Engineer: Which surface of the target does the binder cover?

Analyst: The target is a DUF6314 domain-containing protein from Rhodobacterales, possibly just one domain of it. The 77-residue minibinder covers a patch of strands and nearby loops, where hydrophobic side chains mix with arginines. All structures and outcomes here are computed, not measured.

Engineer: The target sequence is MTMPPSAAACLAALRGEWRLVRVIRHVGGPTARFRGHATWGDGDGGLTCHEEGTLVIDGAAPVTATRMTLWRAEGEGIAVAFGDGRPFHVIDWTEGHRIQAAHDCPPDDYRLTYDFGVWPNWSVRWRVRGPRKDYRALSRYSRLSC

The starting binder is MKKVNLEGYDEADYSDETLDEADELFELVLETGDLEKAAEEFRKRYPDSPIAKEEHPAAIAVYFYLRRLGYNAVIYV

This is the structural model for those sequences.
């Protein structure tokens, strides 16, 4: 299967449930691993992405962890917001299968790289820096097998 | 098991000194593997910490770490 040809096609293709695994490596600190699901369902003006799963921090007991983001069309791109509606970043649908995005919220800095090159499997690399956070993450999404 | 109510805890409400102490509490959780043992040691070290005075200080420290990673979390004691 090939990468969605537009932001609108991507949003339509995201609907439903995806398997999600994520590794988070904190600089000078523990590694955390997430296993669970991300589900894009209808929301006001777009889609709501709900992540839920188990997060295991290096040697610690597992916890249930959740995250919510809001996804909607914006021009020829996708606007992603935090669960409370504050802007996070925009995925500018451009040529190529790798799309860079950023969120500049001083003192914190987020850099993201989306990779749709092996659709319907896709990934996001994160580089996050701030006074009390300094980590890299890789999120990998796949469709649930039947 | 009892779900800890973490609503309303925000790192922005605490001084850097308090947050440094909470980071040490998080390290105690990792070392002991036990929220209550970590909290007991923390209260001995930092009896004046606003976090030491809370019902579940170790859960708060873990929660702050998880929030830095972008998660909301459910923690049980």
């Amino acid at each position: 299967m090939t990468m969605p040809p537009s932001a609108a096609a991507c949003l339509a293709a995201l609907r439903g449930e995806w398997r999600l695994v994520r590794v988070i490596r904190h600089v000078g600190g523990p590694t955390a691993r997430f296993r669970g699901h991300a589900t894009w369902g209808d929301g006001d003006g777009g889609l709501t992405c709900h992540e839920e799963g188990t997060l295991v921090i290096d040697g610690a007991a597992p916890v249930t962890a959740t995250r919510m983001t809001l996804w909607r069309a914006e021009g020829e791109g996708i606007a992603v917001a935090f669960g409370d509606g504050r802007p996070f970043h925009v995925i500018d649908w451009t040529e190529g299968h790798r799309i860079q995005a950023a969120h500049d919220c001083p003192p914190d800095d987020y850099r993201l790289t989306y990779d749709f090159g092996v659709w319907p499997n896709w990934s996001v690399r994160w580089r996050v820096r701030g006074p009390r956070k300094d980590y890299r993450a890789l999120s990998r999404y796949s469709r649930l097998s039947c | 098991m009892k779900k800890v109510n973490l609503e309303g805890y925000d790192e922005a409400d605490y001084s850097d000194e308090t947050l440094d102490e909470a980071d040490e509490l998080f390290e105690l959780v990792l070392e002991t593997g036990d929220l209550e043992k970590a909290a007991e040691e923390f209260r001995k070290r930092y009896p004046d910490s606003p976090i030491a005075k809370e019902e579940h200080p170790a859960a708060i420290a873990v929660y702050f770490y998880l929030r830095r990673l972008g998660y909301n979390a459910v923690i049980y004691v």

How do they meet?

Analyst: The binder's first helix sets acidic residues against target Arg132. Its third helix and the following loop lie on the patch around target Ile24, Leu55 and Ile57, and its strand pairs with target Thr64 and Thr66. Each mutant is built on the current lead, initially this starting binder.

Engineer: Binder Tyr71, in that loop, hydrogen-bonds to target Arg22 and rests against Ile24, Phe34, Leu55, Ala65 and Arg67. Where does tyrosine 71 to tryptophan land relative to the current lead?

Analyst: Far below it in predicted binding. Tryptophan keeps those neighbours and reaches target Thr66, but loses the hydrogen bond. The site may accommodate its larger ring poorly.

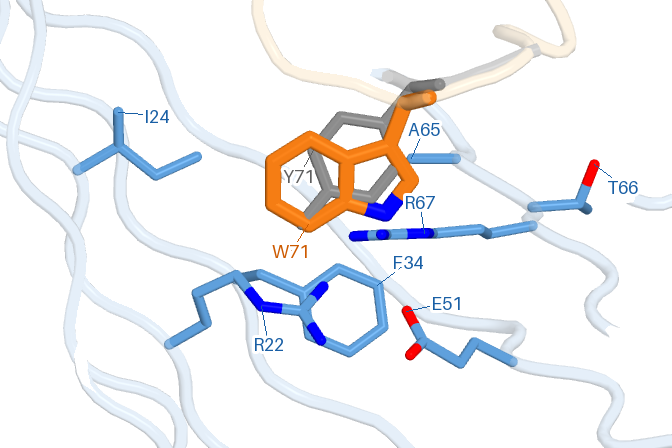
Tyrosine 71 to tryptophan near target Arg22, Phe34 and Arg67, with the old side chain gray, the new one orange and target residues blue. Throughout, dashed lines are the polar contacts of just the one model drawn; the text goes by what most predictions agree on, which may be fewer bonds.

Engineer: Binder Arg68, in the third helix, lies against target Arg132 and Lys133, both positive like itself. True or false: arginine 68 to tryptophan weakens binding.

Analyst: True, and the predicted loss is large. The mutant has no reliable bound arrangement, so poor accommodation of the bulky ring is only a guess.

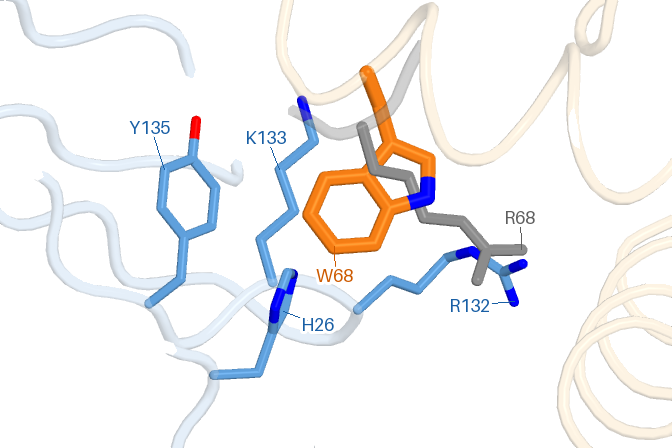
Arginine 68 to tryptophan, with target Arg132, Lys133 and Tyr135.

Engineer: Binder Leu66, on the same helix, touches target Val63. What happens with leucine 66 to glutamine?

Analyst: Predicted binding deteriorates. Glutamine meets target Leu55 instead, and binder Tyr71 loses target Ile24. A polar amide probably suits these hydrophobic surroundings badly.

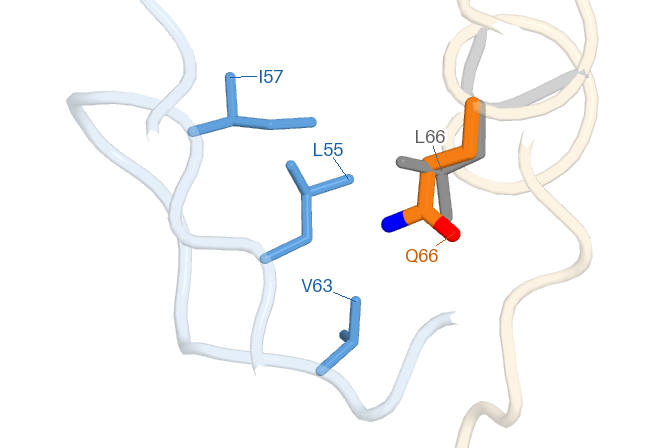
Leucine 66 to glutamine, with target Leu55, Ile57 and Val63.

Engineer: Should arginine 68 to leucine, removing the binder's positive charge beside target Arg132 and Lys133, go into affinity maturation?

Analyst: No, it is predicted to undermine binding. Leucine touches both residues, but binder Asp16 and Leu19 lose their hold on target Arg132. The arginine may help organize this region despite its charge.

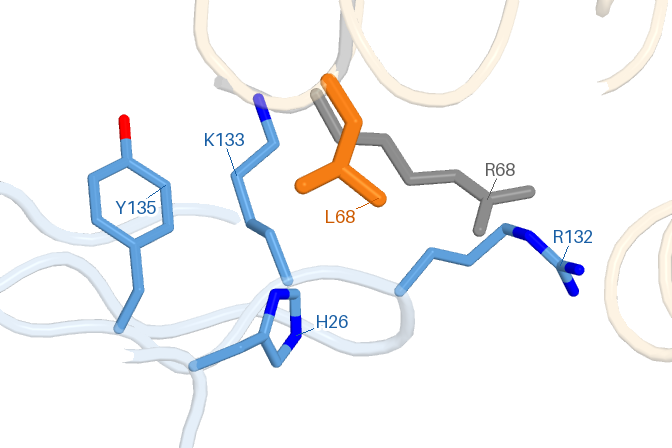
Arginine 68 to leucine, with target His26, Arg132 and Lys133.

Engineer: Where does arginine 68 to glutamate land, with a negative charge facing those same positive target residues?

Analyst: Far below the current lead in the prediction, with no trustworthy placement. Binder Asp16, Asp20 and Asp23 already surround target Arg132, so another acid might overload the cluster.

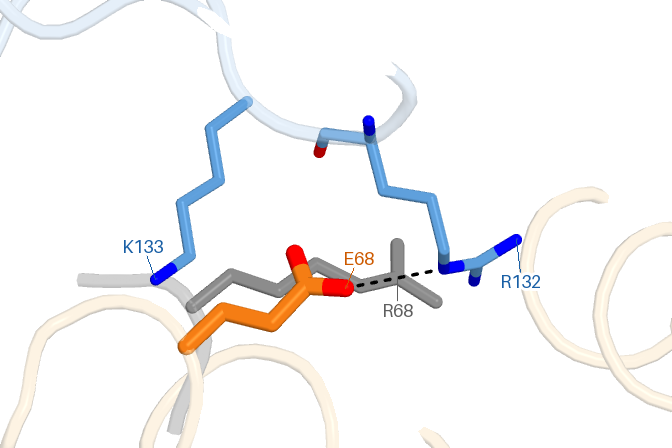
Arginine 68 to glutamate, with target Arg132 and Lys133.

Engineer: Binder Tyr71 touches target Arg22 and Arg67 as well as hydrophobic residues. True or false: tyrosine 71 to aspartate weakens binding.

Analyst: True, it is expected to bind far less well, and its position on the target is uncertain. A short, charged group presumably cannot cover target Phe34 and Leu55.

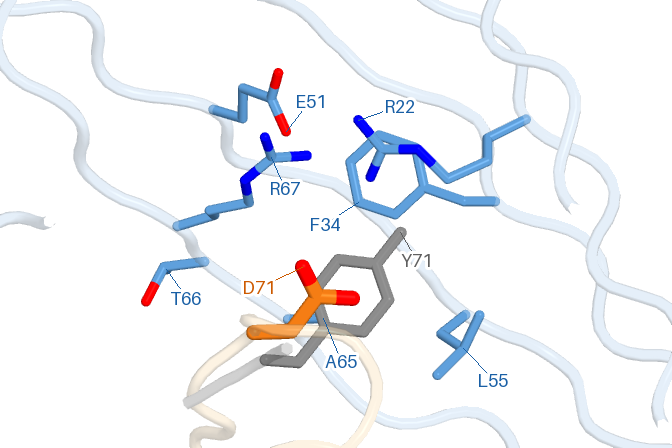
Tyrosine 71 to aspartate, with target Arg22, Phe34, Leu55 and Arg67.

Engineer: Binder Leu30, in the first helix, only grazes target Ile57 and Ala60. What does leucine 30 to phenylalanine do?

Analyst: Modelled binding declines. The ring reaches target Pro30, Asp58 and Gly59, but this loop edge may offer little burial for an aromatic group.

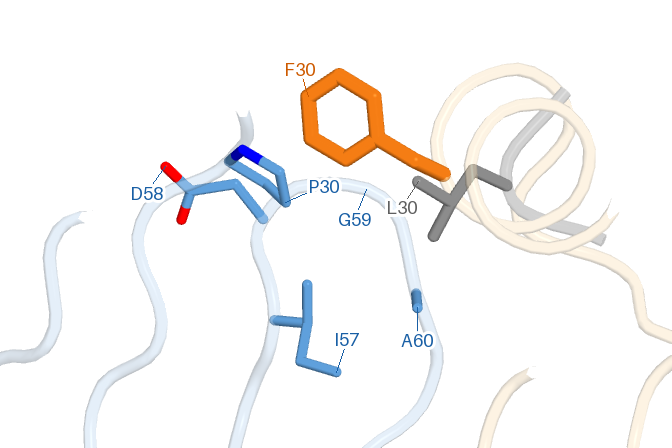
Leucine 30 to phenylalanine, with target Pro30, Asp58 and Gly59.

Engineer: Should tyrosine 71 to arginine go forward, replacing the binder's ring between target Arg22, Phe34 and Arg67?

Analyst: No, predicted binding falls sharply, and no dependable complex emerges. A positive charge is plausibly unwelcome on a hydrophobic patch flanked by arginines.

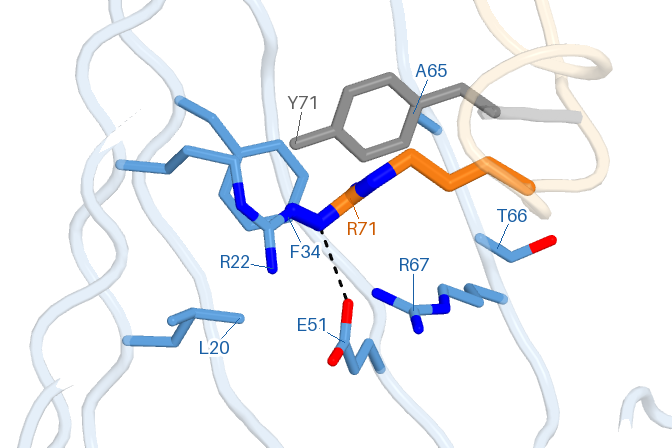
Tyrosine 71 to arginine, with target Arg22, Phe34, Glu51 and Arg67.

Engineer: Binder Asp20, in the first helix, forms a salt bridge with target Arg132. Where does aspartate 20 to alanine land?

Analyst: Below the current lead in predicted binding. Alanine hardly reaches the arginine, and binder Asp16 loses its backbone hydrogen bond to it. The acids appear to position Arg132 together.

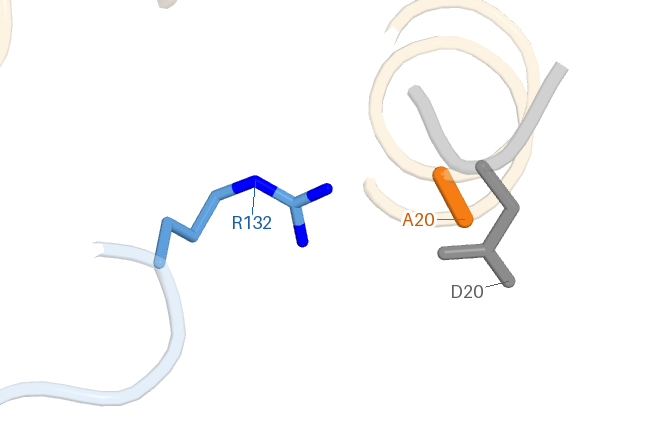
Aspartate 20 to alanine, with target Arg132.

Engineer: Binder Asn72, in the strand, pairs backbone to backbone with target Thr66. True or false: asparagine 72 to alanine weakens binding.

Analyst: False, it is predicted to bind about as well. The backbone bond survives, so the side chain seems dispensable. The starting binder remains the current lead.

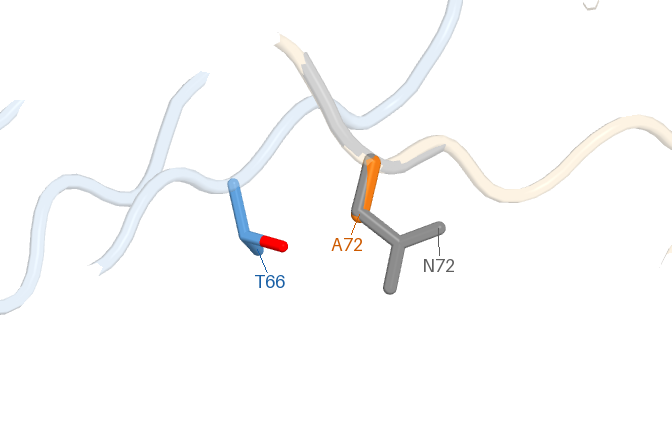
Asparagine 72 to alanine, with target Thr66.

Engineer: Binder Thr18, in the first helix, has no lasting target contact, while Tyr71 spans the patch from target Arg22 to Leu55. What happens with threonine 18 to alanine plus tyrosine 71 to valine?

Analyst: Computed binding deteriorates greatly. Ala18 stays out of contact, Val71 touches only target Ala65, and binder Leu69 loses its backbone bond to target Arg67. Valine may be too short, though the two changes cannot be separated.

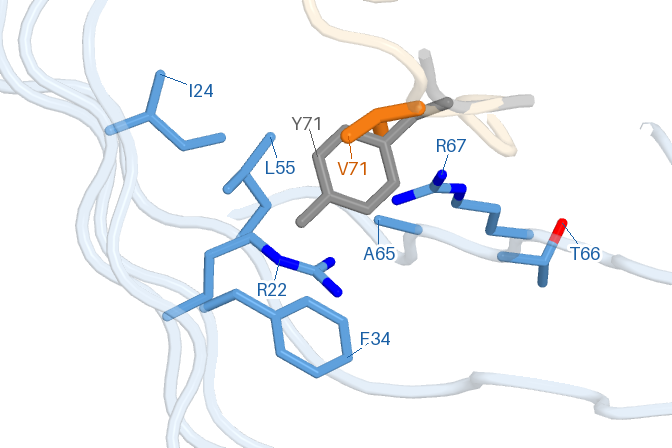
Tyrosine 71 to valine, with target Phe34, Leu55, Ala65 and Arg67.

Engineer: Binder Phe26, in the first helix, brushes target Pro30 and Ile57. Should phenylalanine 26 to isoleucine go forward?

Analyst: No, it seems to weaken predicted binding. Isoleucine makes no consistent target contact, and binder Tyr71 loses target Ile24. The ring may support the surrounding packing.

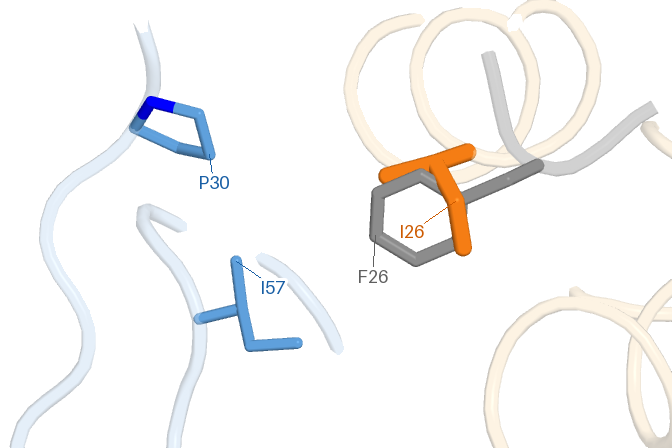
Phenylalanine 26 to isoleucine, with target Pro30 and Ile57.

Engineer: Where does tyrosine 71 to leucine land, replacing the binder ring that covers target Phe34 and Leu55 and bonds to Arg22?

Analyst: Above the current lead in predicted binding, so it takes over. Leucine contacts target Leu55, Ala65 and Arg67. The Arg22 bond goes, as do the backbone bonds from binder Leu69 and Gly70 to Arg67. However, binder Leu30, Val62 and Val74 now meet target Ile57, Val63 and Thr64, respectively. Leucine may cover enough of the patch while letting the binder settle differently.

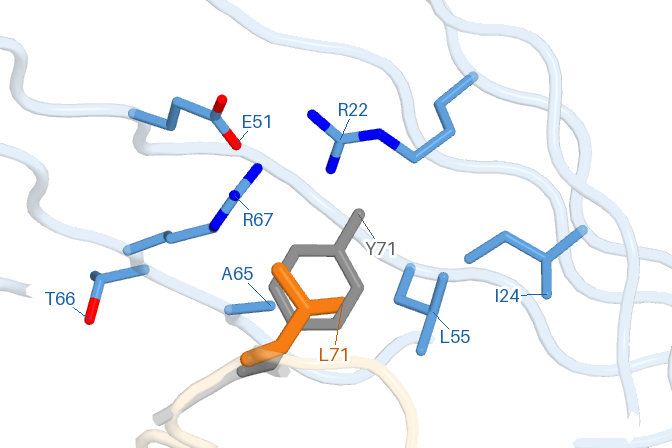
Tyrosine 71 to leucine, with target Arg22, Leu55, Ala65 and Arg67.

Engineer: Binder Leu66 now rests on target Leu55 and Ala65. True or false: leucine 66 to alanine weakens binding.

Analyst: False, predicted binding improves, and this becomes the current lead. Alanine scarcely touches Leu55, but binder Leu71 gains target Phe34, and binder Leu30 shifts from target Ile57 to Ala60. Unlike glutamine, a small nonpolar group may make room without introducing polarity.

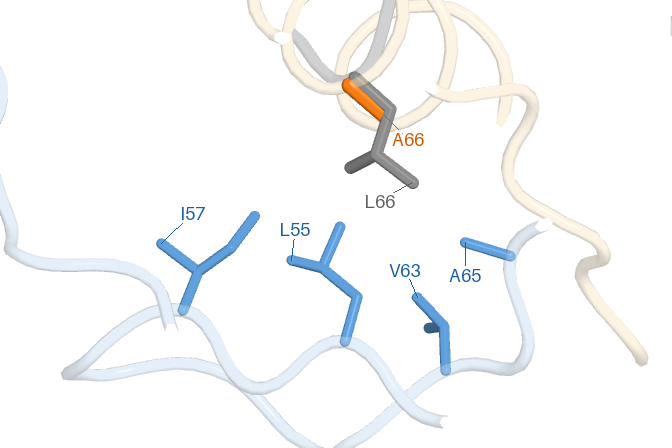
Leucine 66 to alanine, with target Leu55, Val63 and Ala65.

Engineer: Binder Leu19 leans on target Arg132, and binder Leu69, in the third helix, on target Ile24 and Tyr135. What happens with leucine 19 to threonine plus leucine 69 to arginine?

Analyst: Predicted binding drops steeply. Both keep their partners, so the contacts don't explain it. Lost hydrophobic character at either position could be responsible.

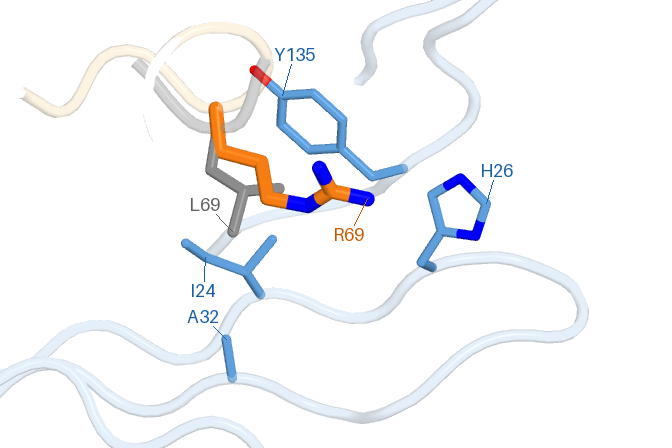
Leucine 69 to arginine, with target Ile24, His26 and Tyr135.

Engineer: Binder Leu30 now sits against target Ala60. Should leucine 30 to tyrosine go into affinity maturation?

Analyst: No, it is expected to reduce binding. Tyrosine touches target Pro30, Asp58 and Gly59 and hydrogen-bonds to the Asp58 backbone. As with phenylalanine, a ring seems to suit this edge poorly, even with an added bond.

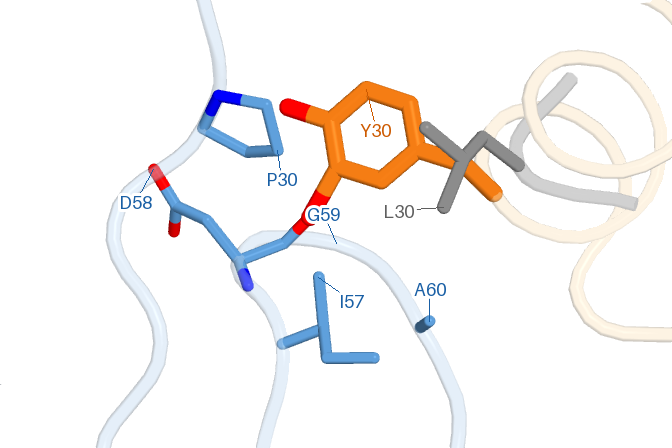
Leucine 30 to tyrosine, with target Pro30, Asp58, Gly59 and Ala60.

Engineer: Binder Asp23 forms a salt bridge with target Arg132, and binder Leu71 touches target Phe34, Leu55, Ala65 and Arg67. Where does aspartate 23 to glutamate plus leucine 71 to tyrosine land?

Analyst: Above the current lead in predicted binding, and both changes carry forward. Glutamate keeps the salt bridge. Tyrosine keeps leucine's partners and restores the bond to target Arg22, while binder Leu69 regains its backbone bond to target Arg67. The longer acid may reach more comfortably, or tyrosine may fit better with Ala66 present, but neither change can be credited alone.

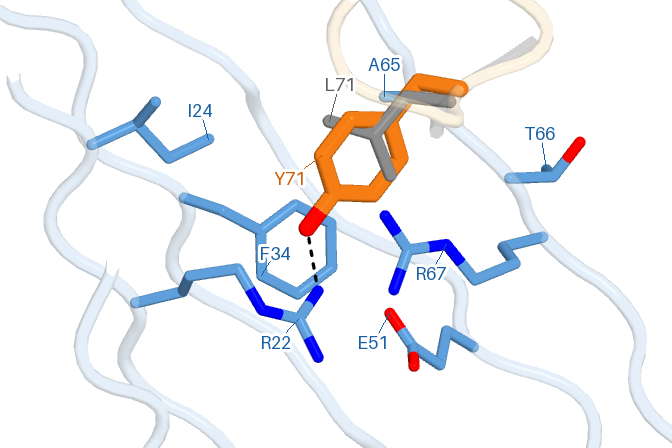
Leucine 71 to tyrosine, with target Arg22, Phe34, Ala65 and Arg67.

Engineer: Binder Asp16 holds target Arg132 through a salt bridge and a backbone hydrogen bond. True or false: aspartate 16 to asparagine weakens binding.

Analyst: False, modelled binding is about level, and the current lead stays. The backbone bond persists and a hydrogen bond replaces the salt bridge, so charge seems optional here.

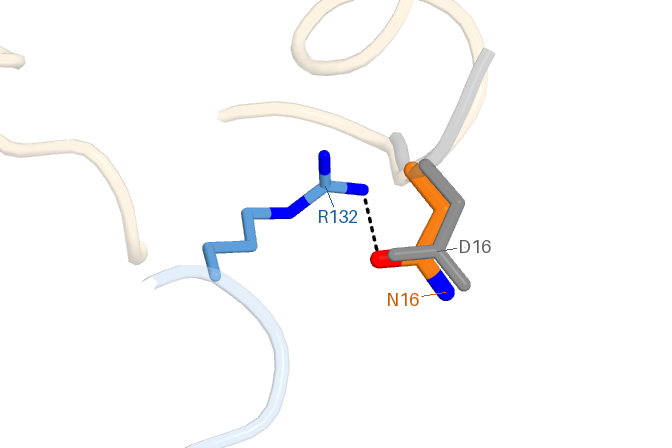
Aspartate 16 to asparagine, with target Arg132.

Engineer: Binder Asn72 hydrogen-bonds to target Thr66, including the backbone pairing. What happens with asparagine 72 to leucine?

Analyst: Predicted binding stays about level, so the change is not kept. The pairing remains, and new contacts of binder Tyr71 with target Glu51 and binder Ala73 with target Val63 bring no evident gain. As with alanine, the backbone appears to be what matters.

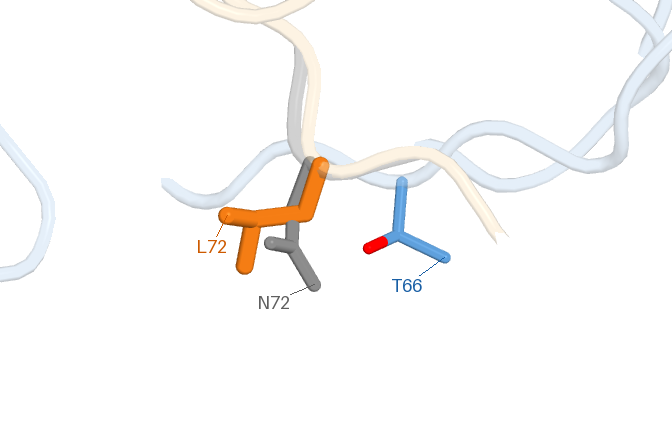
Asparagine 72 to leucine, with target Thr66.

Engineer: Which design comes out best overall?

Analyst: The one with aspartate 23 to glutamate and leucine 66 to alanine, and tyrosine back at 71. It is predicted to bind far better than the start, with a confidently modelled interface.

Its sequence is MKKVNLEGYDEADYSDETLDEAEELFELVLETGDLEKAAEEFRKRYPDSPIAKEEHPAAIAVYFYARRLGYNAVIYV

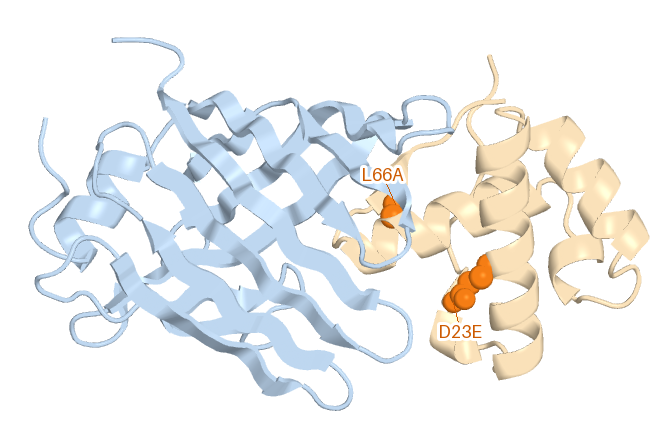
The whole final complex, with the target pale blue, the binder pale orange and the side chains that differ from the start as orange spheres.

Engineer: What does this target want from a binder?

Analyst: The predictions favor tyrosine or leucine at binder position 71, over target Leu55, Ala65 and Arg67, with a small alanine at 66. Around target Arg132 they favor acids at binder positions 20 and 23, aspartate or asparagine at 16, and arginine at 68 despite the like charge. They support keeping binder Phe26 and Leu30 near the target's loop edge and, less certainly, Leu19 and Leu69. The strand pairs with target Thr64 and Thr66 through its backbone, leaving binder position 72 tolerant.

In the binder, they disfavor charge, tryptophan and probably valine at 71, glutamine at 66, aromatic rings at 30, and tryptophan, leucine or glutamate at 68. Additional contacts alone are a poor guide to predicted binding on this surface.